Refining a minibinder against an archaeal DinB-like protein

A phenylalanine ring, ringed by binder side chains, is the landmark of this site on the DinB-like domain-containing protein of a Candidatus Bathyarchaeota archaeon. Around it lies a largely helical surface of hydrophobic residues, with arginines to one side. All structures and all shifts in binding described here come from computation, and none has been checked by experiment.

Target sequence, possibly one domain of the protein: MDSDIAVLKRLTEHAFSRLERTCDGITETEANWKPIEEANNVLWILNHLGRITNYSLPRIIKGNPKYIPEGWPEEYEKQGYSLKKALADIQTGKETVLEGLGNLESASLAEIIPLWGGPKRRDFGLFSYILEIAIHRGQIAALRGNIKRRRERDTSFLT

Starting binder, 64 residues: SDEEEVADLLFEFFSPNITFIQKARIALRLEELEERIGKSILGALPSFEGMTREQIRETVRRAQ

The predicted pose of the binder on its target:
């Protein structure tokens, strides 16, 4: 039976691995495509994941709701980062999150920590935001699936 | 079958009184199973909330 920390770390590793495979071969053109004008595209989701992995999860690990990586902007998602930059930042966040999880004591998972929505258990925050990686991966997969289906009707779509 | 195990785990995931660590253990098993069956289950997780066991089974069977 793996420890609670080991379970969270393995879930995180799996979530990043699936995200990386889902994004394999994606182009800037594909990432910018919106199925309708009001929809979030893959690029928006990747910028959002850059924030989740570099701001939200480290804040929960540290118990510091105001933590910002040194030299990083206060409003990450307002920057509108490119595909390459967002993907690189997600890799930076992956390394930070996995290292932070590995340094946690199991007893700290039950600790009530300050979060931006009010005090919560650390395990609540960790599970919730690790799960967000998997959910957003599913959204990216759905968008790429729609592109693939359009190409069955129009082989030049977003080429 | 893996698809029946997935459906049972999804039903348990949304059960009352489940702890967050129990949910994480279920999610880890779901990750392994969805890889084997080639379907995206965790990515659609919110859509299963409130479903009956039978609705979950049908949804999993039809999932891409």
């Amino acid at each position: 039976m793996d420890s609670d920390i080991a379970v969270l770390k393995r879930l995180t590793e799996h979530a990043f691995s699936r995200l990386e495979r889902t994004c394999d071969g994606i182009t800037e053109t594909e990432a910018n495509w919106k199925p309708i004008e009001e929809a979030n595209n893959v690029l928006w989701i990747l910028n959002h994941l850059g924030r989740i992995t570099n701001y939200s999860l480290p804040r929960i690990i540290k118990g510091n709701p105001k933590y910002i990586p040194e030299g990083w902007p206060e409003e990450y998602e307002k920057q509108g980062y490119s595909l390459k930059k967002a993907l690189a930042d997600i890799q930076t966040g992956k390394e930070t999150v996995l290292e932070g999880l590995g340094n946690l004591e199991s007893a700290s998972l039950a600790e009530i920590i300050p979060l931006w929505g009010g005090p919560k258990r650390r395990d609540f925050g960790l599970f919730s935001y690790i799960l967000e990686i998997a959910i957003h991966r599913g959204q990216i997969a759905a968008l790429r699936g729609n592109i693939k289906r359009r190409r069955e009707r129009d082989t030049s779509f977003l080429t | 079958s893996d698809e029946e195990e997935v459906a049972d785990l999804l039903f348990e995931f949304f059960s009352p009184n489940i702890t967050f660590i129990q949910k994480a253990r279920i999610a880890l098993r779901l990750e392994e199973l969805e890889e084997r069956i080639g379907k995206s289950i965790l990515g659609a997780l919110p859509s299963f909330e409130g479903m009956t066991r039978e609705q979950i089974r049908e949804t999993v069977r039809r999932a891409q």

The landmark is the target's Phe127. The binder meets the site mainly with its second helix, running from Phe20 to Glu35 along the interface, and with the loop that follows. Each candidate changes the binder and is compared with the baseline, the best design so far.

1. According to the prediction, the S40N variant binds the target better than the starting design. In the binder's loop, Ser40 forms a hydrogen bond with the target's Arg137. Asn40 instead lies against the target's Gly138 and bonds to its backbone. Glycine leaves the main chain accessible, which probably suits the longer amide. S40N enters the baseline.

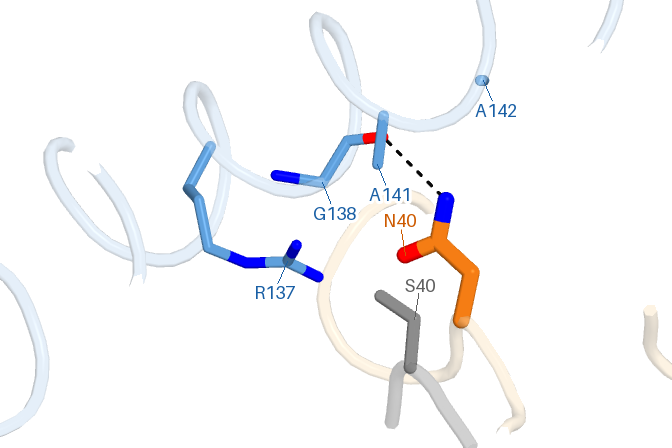
S40N is shown near Arg137 and Gly138, with the old side chain gray, the new one orange and target residues blue. These views use one predicted model apiece and draw its polar contacts as dashes; only those that persist from model to model count as bonds in the text.

2. If the binder undergoes I21A+A24V+L28F, its complex is predicted to form far less readily. In the baseline's second helix, Ile21 touches the target's Asp4 and Leu8, Ala24 meets Phe127, and Leu28 rests on Arg10, Leu11 and His14. The candidate has no reliable modelled placement. Shrinking one side chain and enlarging two may spoil the fit, but the effects cannot be separated. The baseline stands.

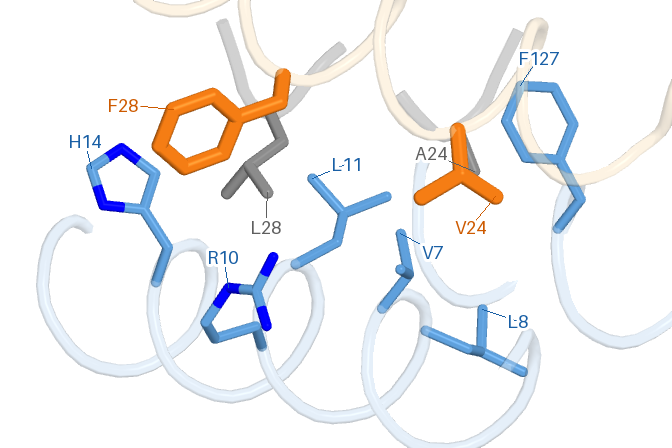
A24V and L28F are shown with the target's Leu8, Arg10, Leu11, His14 and Phe127.

3. Under L28F+E31S+E34L, predicted affinity moves sharply downward. Further along the same helix, Glu31 normally lies against the target's His14 and Ala15, while Glu34 forms salt bridges with Arg18 and Arg137. This candidate also cannot be placed with confidence. Added bulk at 28 or the loss of two acids beside the arginines could be responsible. All three changes are dropped.

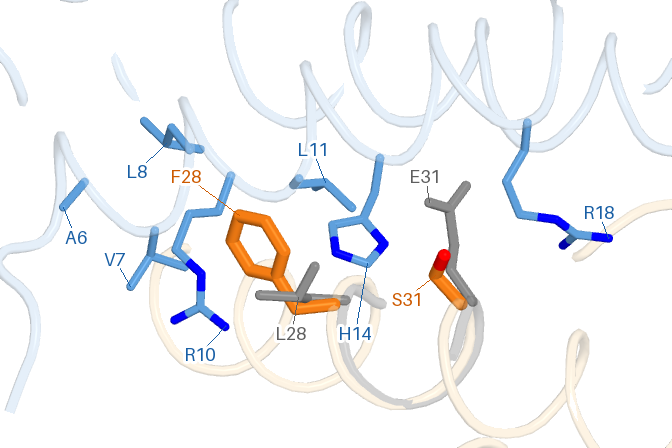
E31S and L28F, laid onto the earlier design's pose, are shown near the target's Leu11, His14 and Arg18.

4. The E31Q variant is predicted to bind about as well as the baseline. Gln31 keeps the contact with the target's His14 and loses the one with Ala15. Glutamine is nearly the shape of glutamate but neutral, so a negative charge seems dispensable here. The baseline retains Glu31.

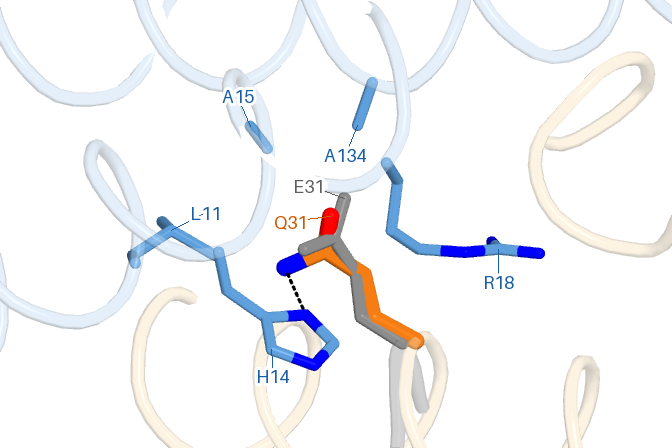
E31Q is shown with the target's His14, Ala15 and Arg18.

5. With E31K, the complex is expected to form much less readily. Lys31 still touches the target's His14, though not Ala15, and its neighbors suffer: the binder's Leu28 shifts from His14 toward Val7, and Glu34 loses its salt bridge to Arg137. Since merely removing the charge is tolerated, the likely trouble is a positive charge near the target's arginines. The change is discarded.

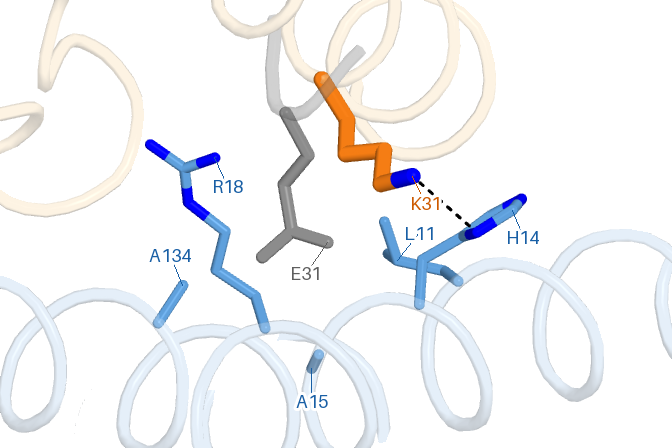
E31K is shown with the target's His14, Ala15 and Arg18.

6. Under P46Y, the computed affinity moves upward. This loop position rests against the target's Ile135 both as proline and as tyrosine. The partner is unchanged, so the contacts alone do not explain the gain, although a broad aromatic ring may cover the hydrophobic surface more fully. P46Y is carried forward.

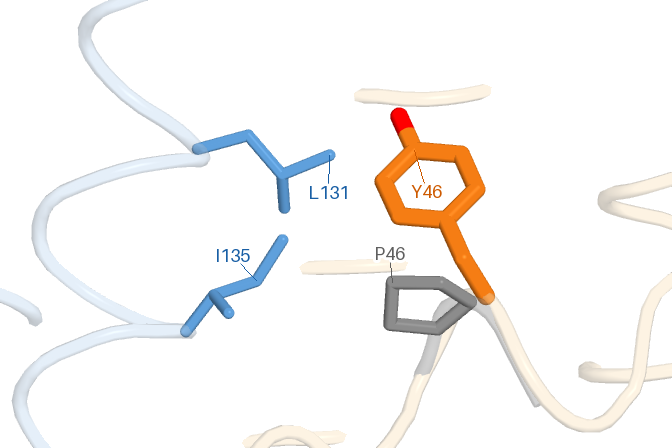
P46Y is shown beside the target's Leu131 and Ile135.

7. According to the prediction, the F20S variant binds better than the baseline. Phe20, early in the second helix, lies against the target's Phe124 and Phe127. Ser20 gives up both and touches Asp123, while the binder's Arg25 picks up a contact with Met1. Losing aromatic contacts usually costs something; perhaps the ring crowds this spot, and a small polar group is a better neighbor for aspartate. F20S joins the baseline.

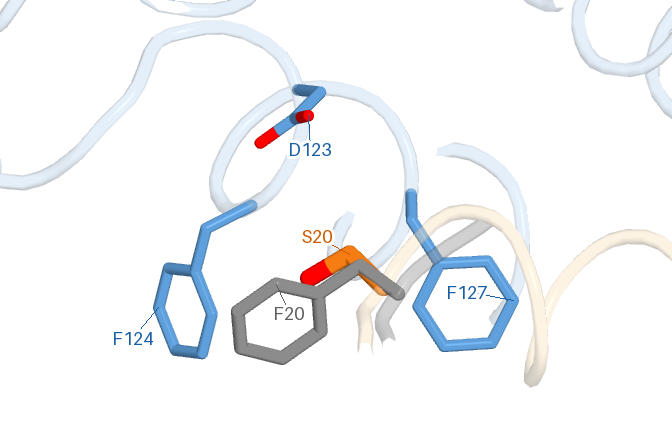
F20S is shown with the target's Asp123, Phe124 and Phe127.

8. If the binder takes on E31R, its complex is predicted to form less readily. Glu31 in the current baseline hydrogen-bonds to the target's His14. Arg31 touches His14 without that bond and brings its charge close to Arg18 and Arg21. The binder's Asn40 gains a bond to Arg137, but the Glu34 bridge to Arg137 and the Glu35 bridge to Arg18 both break. As with lysine, repulsion is the probable cause. Glu31 stays.

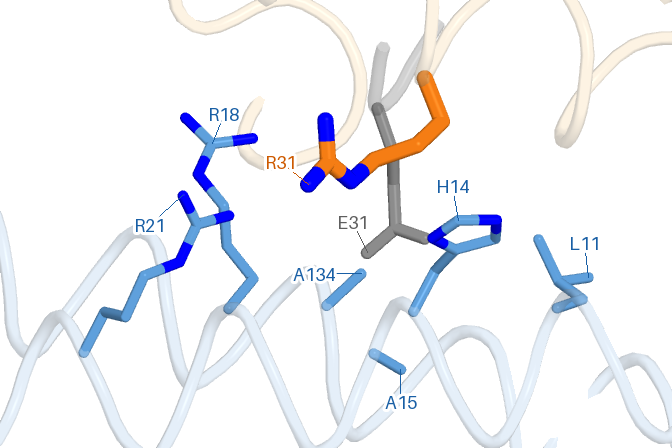
E31R is shown with the target's His14, Arg18 and Arg21.

9. Under A24E, modelled affinity falls steeply. Ala24 presents just a methyl group from the second helix to the target's Phe127, and with glutamate there no dependable complex emerges. A longer, charged side chain would probably have to shed water in a hydrophobic spot without a partner to compensate. The baseline keeps alanine.

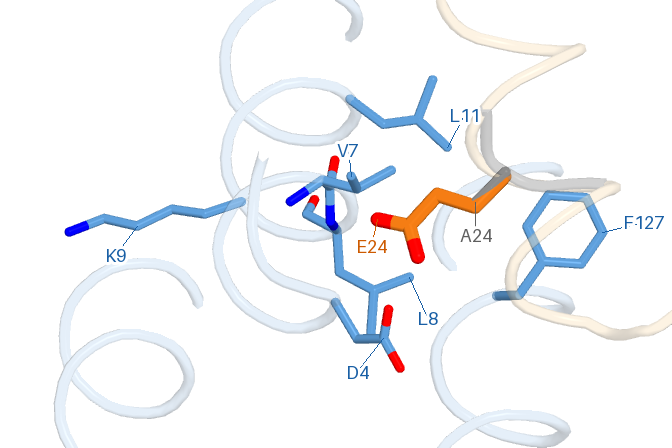
A24E, laid onto the earlier design's pose, is shown near the target's Leu8, Leu11 and Phe127.

10. The Q55R variant binds, by prediction, much as the baseline does. Position 55 is in the binder's third helix, and neither glutamine nor arginine makes lasting contact with the target. Added positive charge appears harmless this far from the site. The change is not kept.

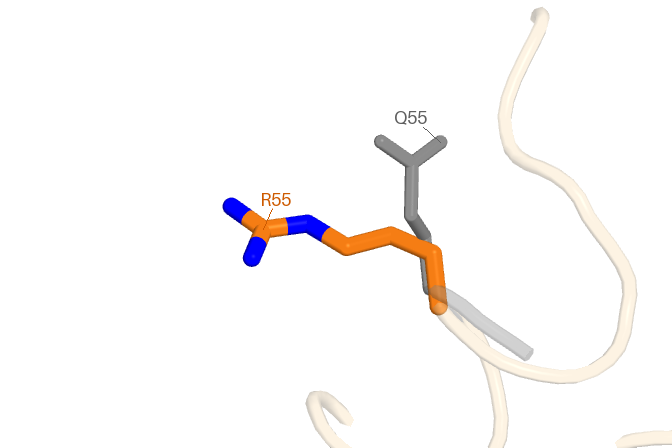
Q55R is shown with no target residue close enough to be drawn.

11. With E34M, the complex is expected to form far less readily. Glu34 bridges from the second helix to the target's Arg18 and Arg137, whereas Met34 only grazes Arg18. The binder's Glu31 takes over a bridge to Arg18 but loses its bond to His14, Glu35 lets go of Arg18, and Asn40 switches from Gly138 to Arg137. The acid at 34 seems to organize this whole polar network, and it is retained.

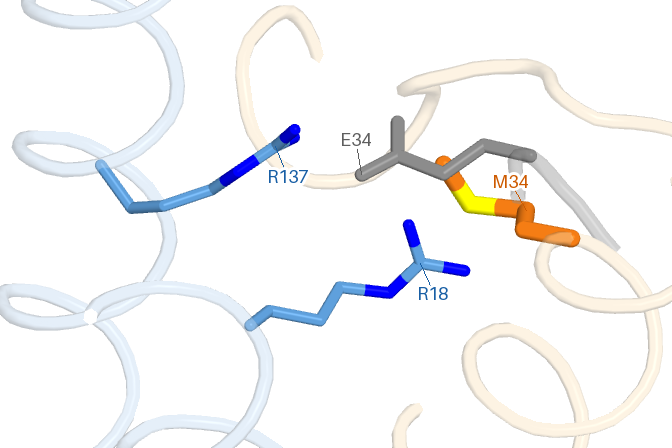
E34M is shown with the target's Arg18 and Arg137.

12. Under A24I+L28D+E35D, predicted affinity moves far downward. Along the second helix, Ile24 adds the target's Leu8 to its Phe127 contact. Asp28 bridges to Arg10 and touches Val7 but abandons Leu11 and His14. Asp35 bonds to His14 and keeps the bridge to Arg18, losing that to Arg21. The binder's Glu34 also parts from Arg137, and Asn40 from the Gly138 backbone. Lost hydrophobic packing at 28 or crowding at 24 may outweigh the new bonds, though no change is isolated. The baseline holds.

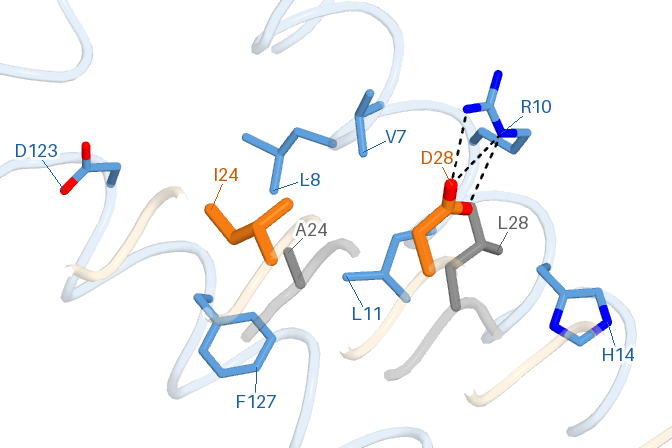
A24I and L28D are shown with the target's Val7, Leu8, Arg10, Leu11 and Phe127.

13. According to the prediction, the E32Y variant binds about the same as the baseline. Glu32, in the second helix, starts out bridged to the target's Arg10 but by now only brushes Arg10 and His14. Tyr32 settles against His14 to no evident benefit, suggesting a peripheral position. Glu32 remains.

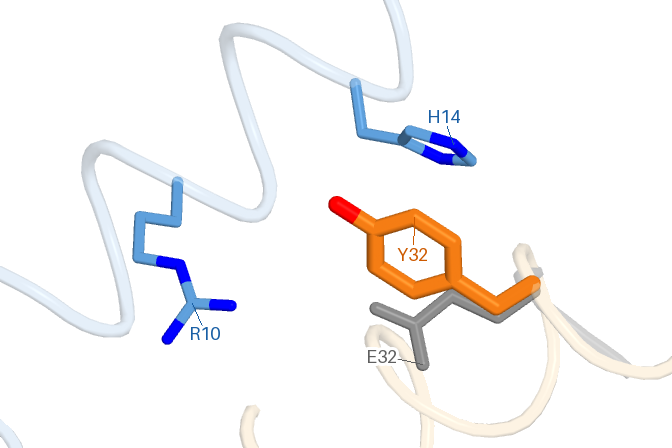
E32Y is shown with the target's Arg10 and His14.

14. If the binder undergoes A27V+E31Q+E35D, its complex is predicted to form more readily. In mid-helix, Ala27 touches only the target's Leu11, while Val27 also reaches Phe127 and Leu131. Gln31 preserves the contacts with His14 and Ala15 and now leans on Arg18. Asp35 keeps the bridges to Arg18 and Arg21 and adds a hydrogen bond to His14. Fuller hydrophobic packing and better polar contacts may both contribute. E31Q alone is neutral on an earlier baseline, and no single change can be credited. All three are carried forward.

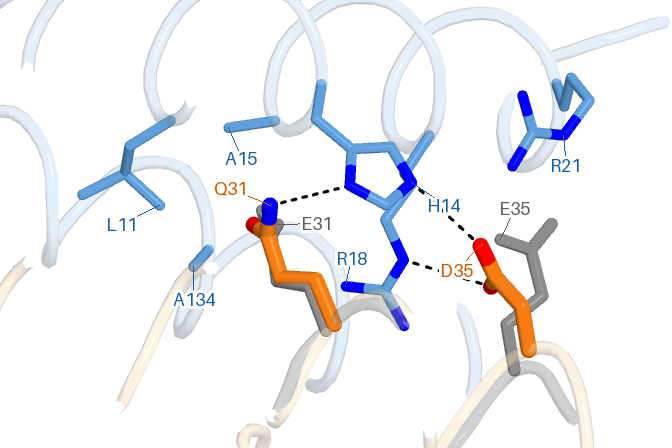
E31Q and E35D are shown with the target's His14, Ala15, Arg18 and Arg21.

15. Under I21L, the computed affinity hardly moves. Like the binder's Ile21, Leu21 lies against the target's Asp4 and Leu8, and it also reaches Asp123. The two isomers seem to serve equally well at this end of the helix. The baseline keeps isoleucine.

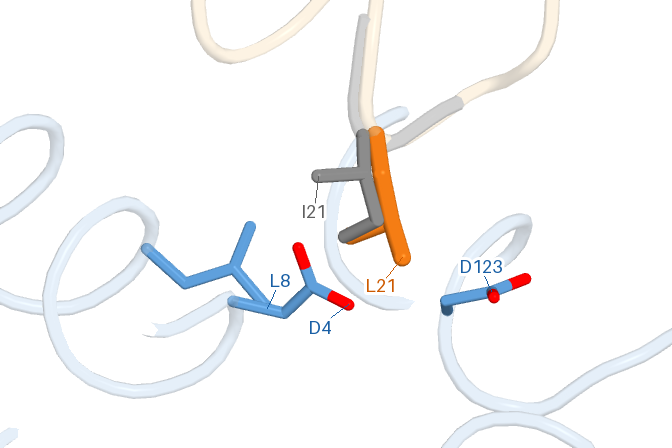
I21L is shown with the target's Asp4, Leu8 and Asp123.

16. The L42I variant is predicted to bind no differently, or nearly so. In the loop, Leu42 only skims the target's Arg18, Ala134 and Ile135, whereas Ile42 sits more firmly on the last two. The closer contact brings no clear gain, perhaps because both side chains offer similar hydrophobic bulk. Leu42 stays.

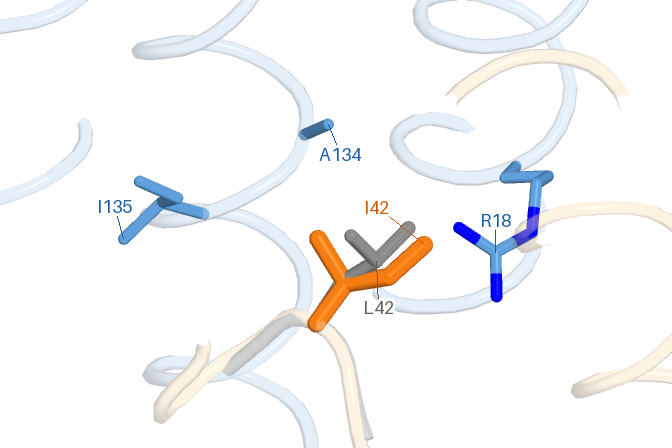
L42I is shown with the target's Arg18, Ala134 and Ile135.

17. With D35Q, the complex is expected to form about as readily. Gln35 replaces the aspartate's two salt bridges and its bond to the target's His14 with a hydrogen bond to Arg21, and the binder's Glu34 regains close packing against Arg18. Exposed salt bridges often contribute little, and charge seems less important here than at 34. Asp35 is retained.

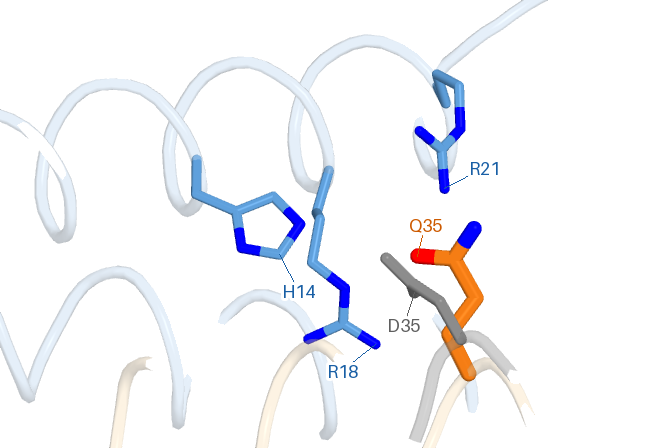
D35Q is shown with the target's His14, Arg18 and Arg21.

18. Under G43I, predicted affinity stays roughly level. The loop's Gly43 scarcely meets the target, while Ile43 rests against Gly138 and Gln139. Meanwhile the binder's Gln31 loses packing against the target's His14, and Leu45 against Ile135, so gains and losses may cancel. The change is not adopted.

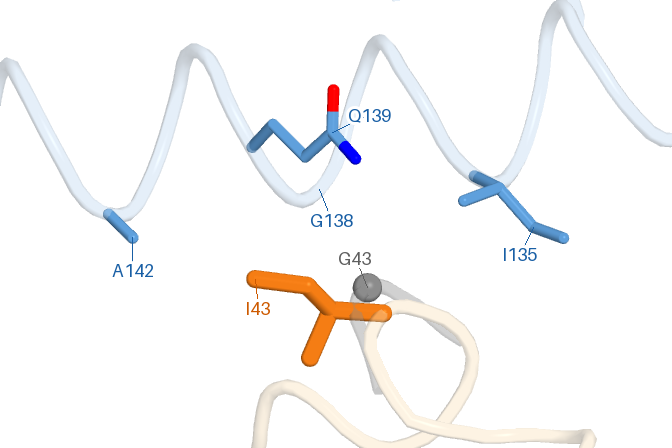
G43I is shown with the target's Ile135, Gly138 and Gln139.

The best design overall is candidate 14, carrying F20S+A27V+E31Q+E35D+S40N+P46Y. It is predicted to bind far better than the starting design, with a confidently modelled interface.

Final sequence: SDEEEVADLLFEFFSPNITSIQKARIVLRLQELEDRIGKNILGALYSFEGMTREQIRETVRRAQ

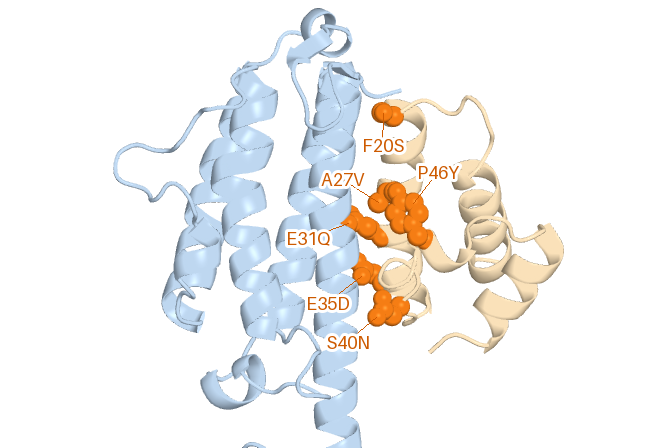
The final complex is shown with the target pale blue, the binder pale orange and side chains that differ from the start as orange spheres.

Against this target, the predictions favor a closely fitted hydrophobic face on the binder's second helix. Ala24, Val27 and Leu28 cover the target's Leu11, Phe127 and Leu131, and isoleucine or leucine at 21 meets Leu8. Glutamate at 24 is strongly disfavored. Every combination that enlarges 24 or replaces Leu28 also fares badly, although those changes are never tested alone. At 20, small polar serine is preferred to phenylalanine.

Facing the target's arginines, the predictions favor an acid at binder position 34, bridging Arg18 and Arg137. Position 31 accepts glutamate or glutamine beside His14, but lysine and arginine are to be avoided. Position 35 accepts an acid or a neutral amide. In the loop, the preferred residues are asparagine at 40, bonding to the backbone of the target's Gly138, and tyrosine at 46, which joins Leu45 over the target's Leu131 and Ile135. The changes tried at 32, 42, 43 and 55 make little predicted difference, so an extra contact is not in itself a reason to expect tighter binding.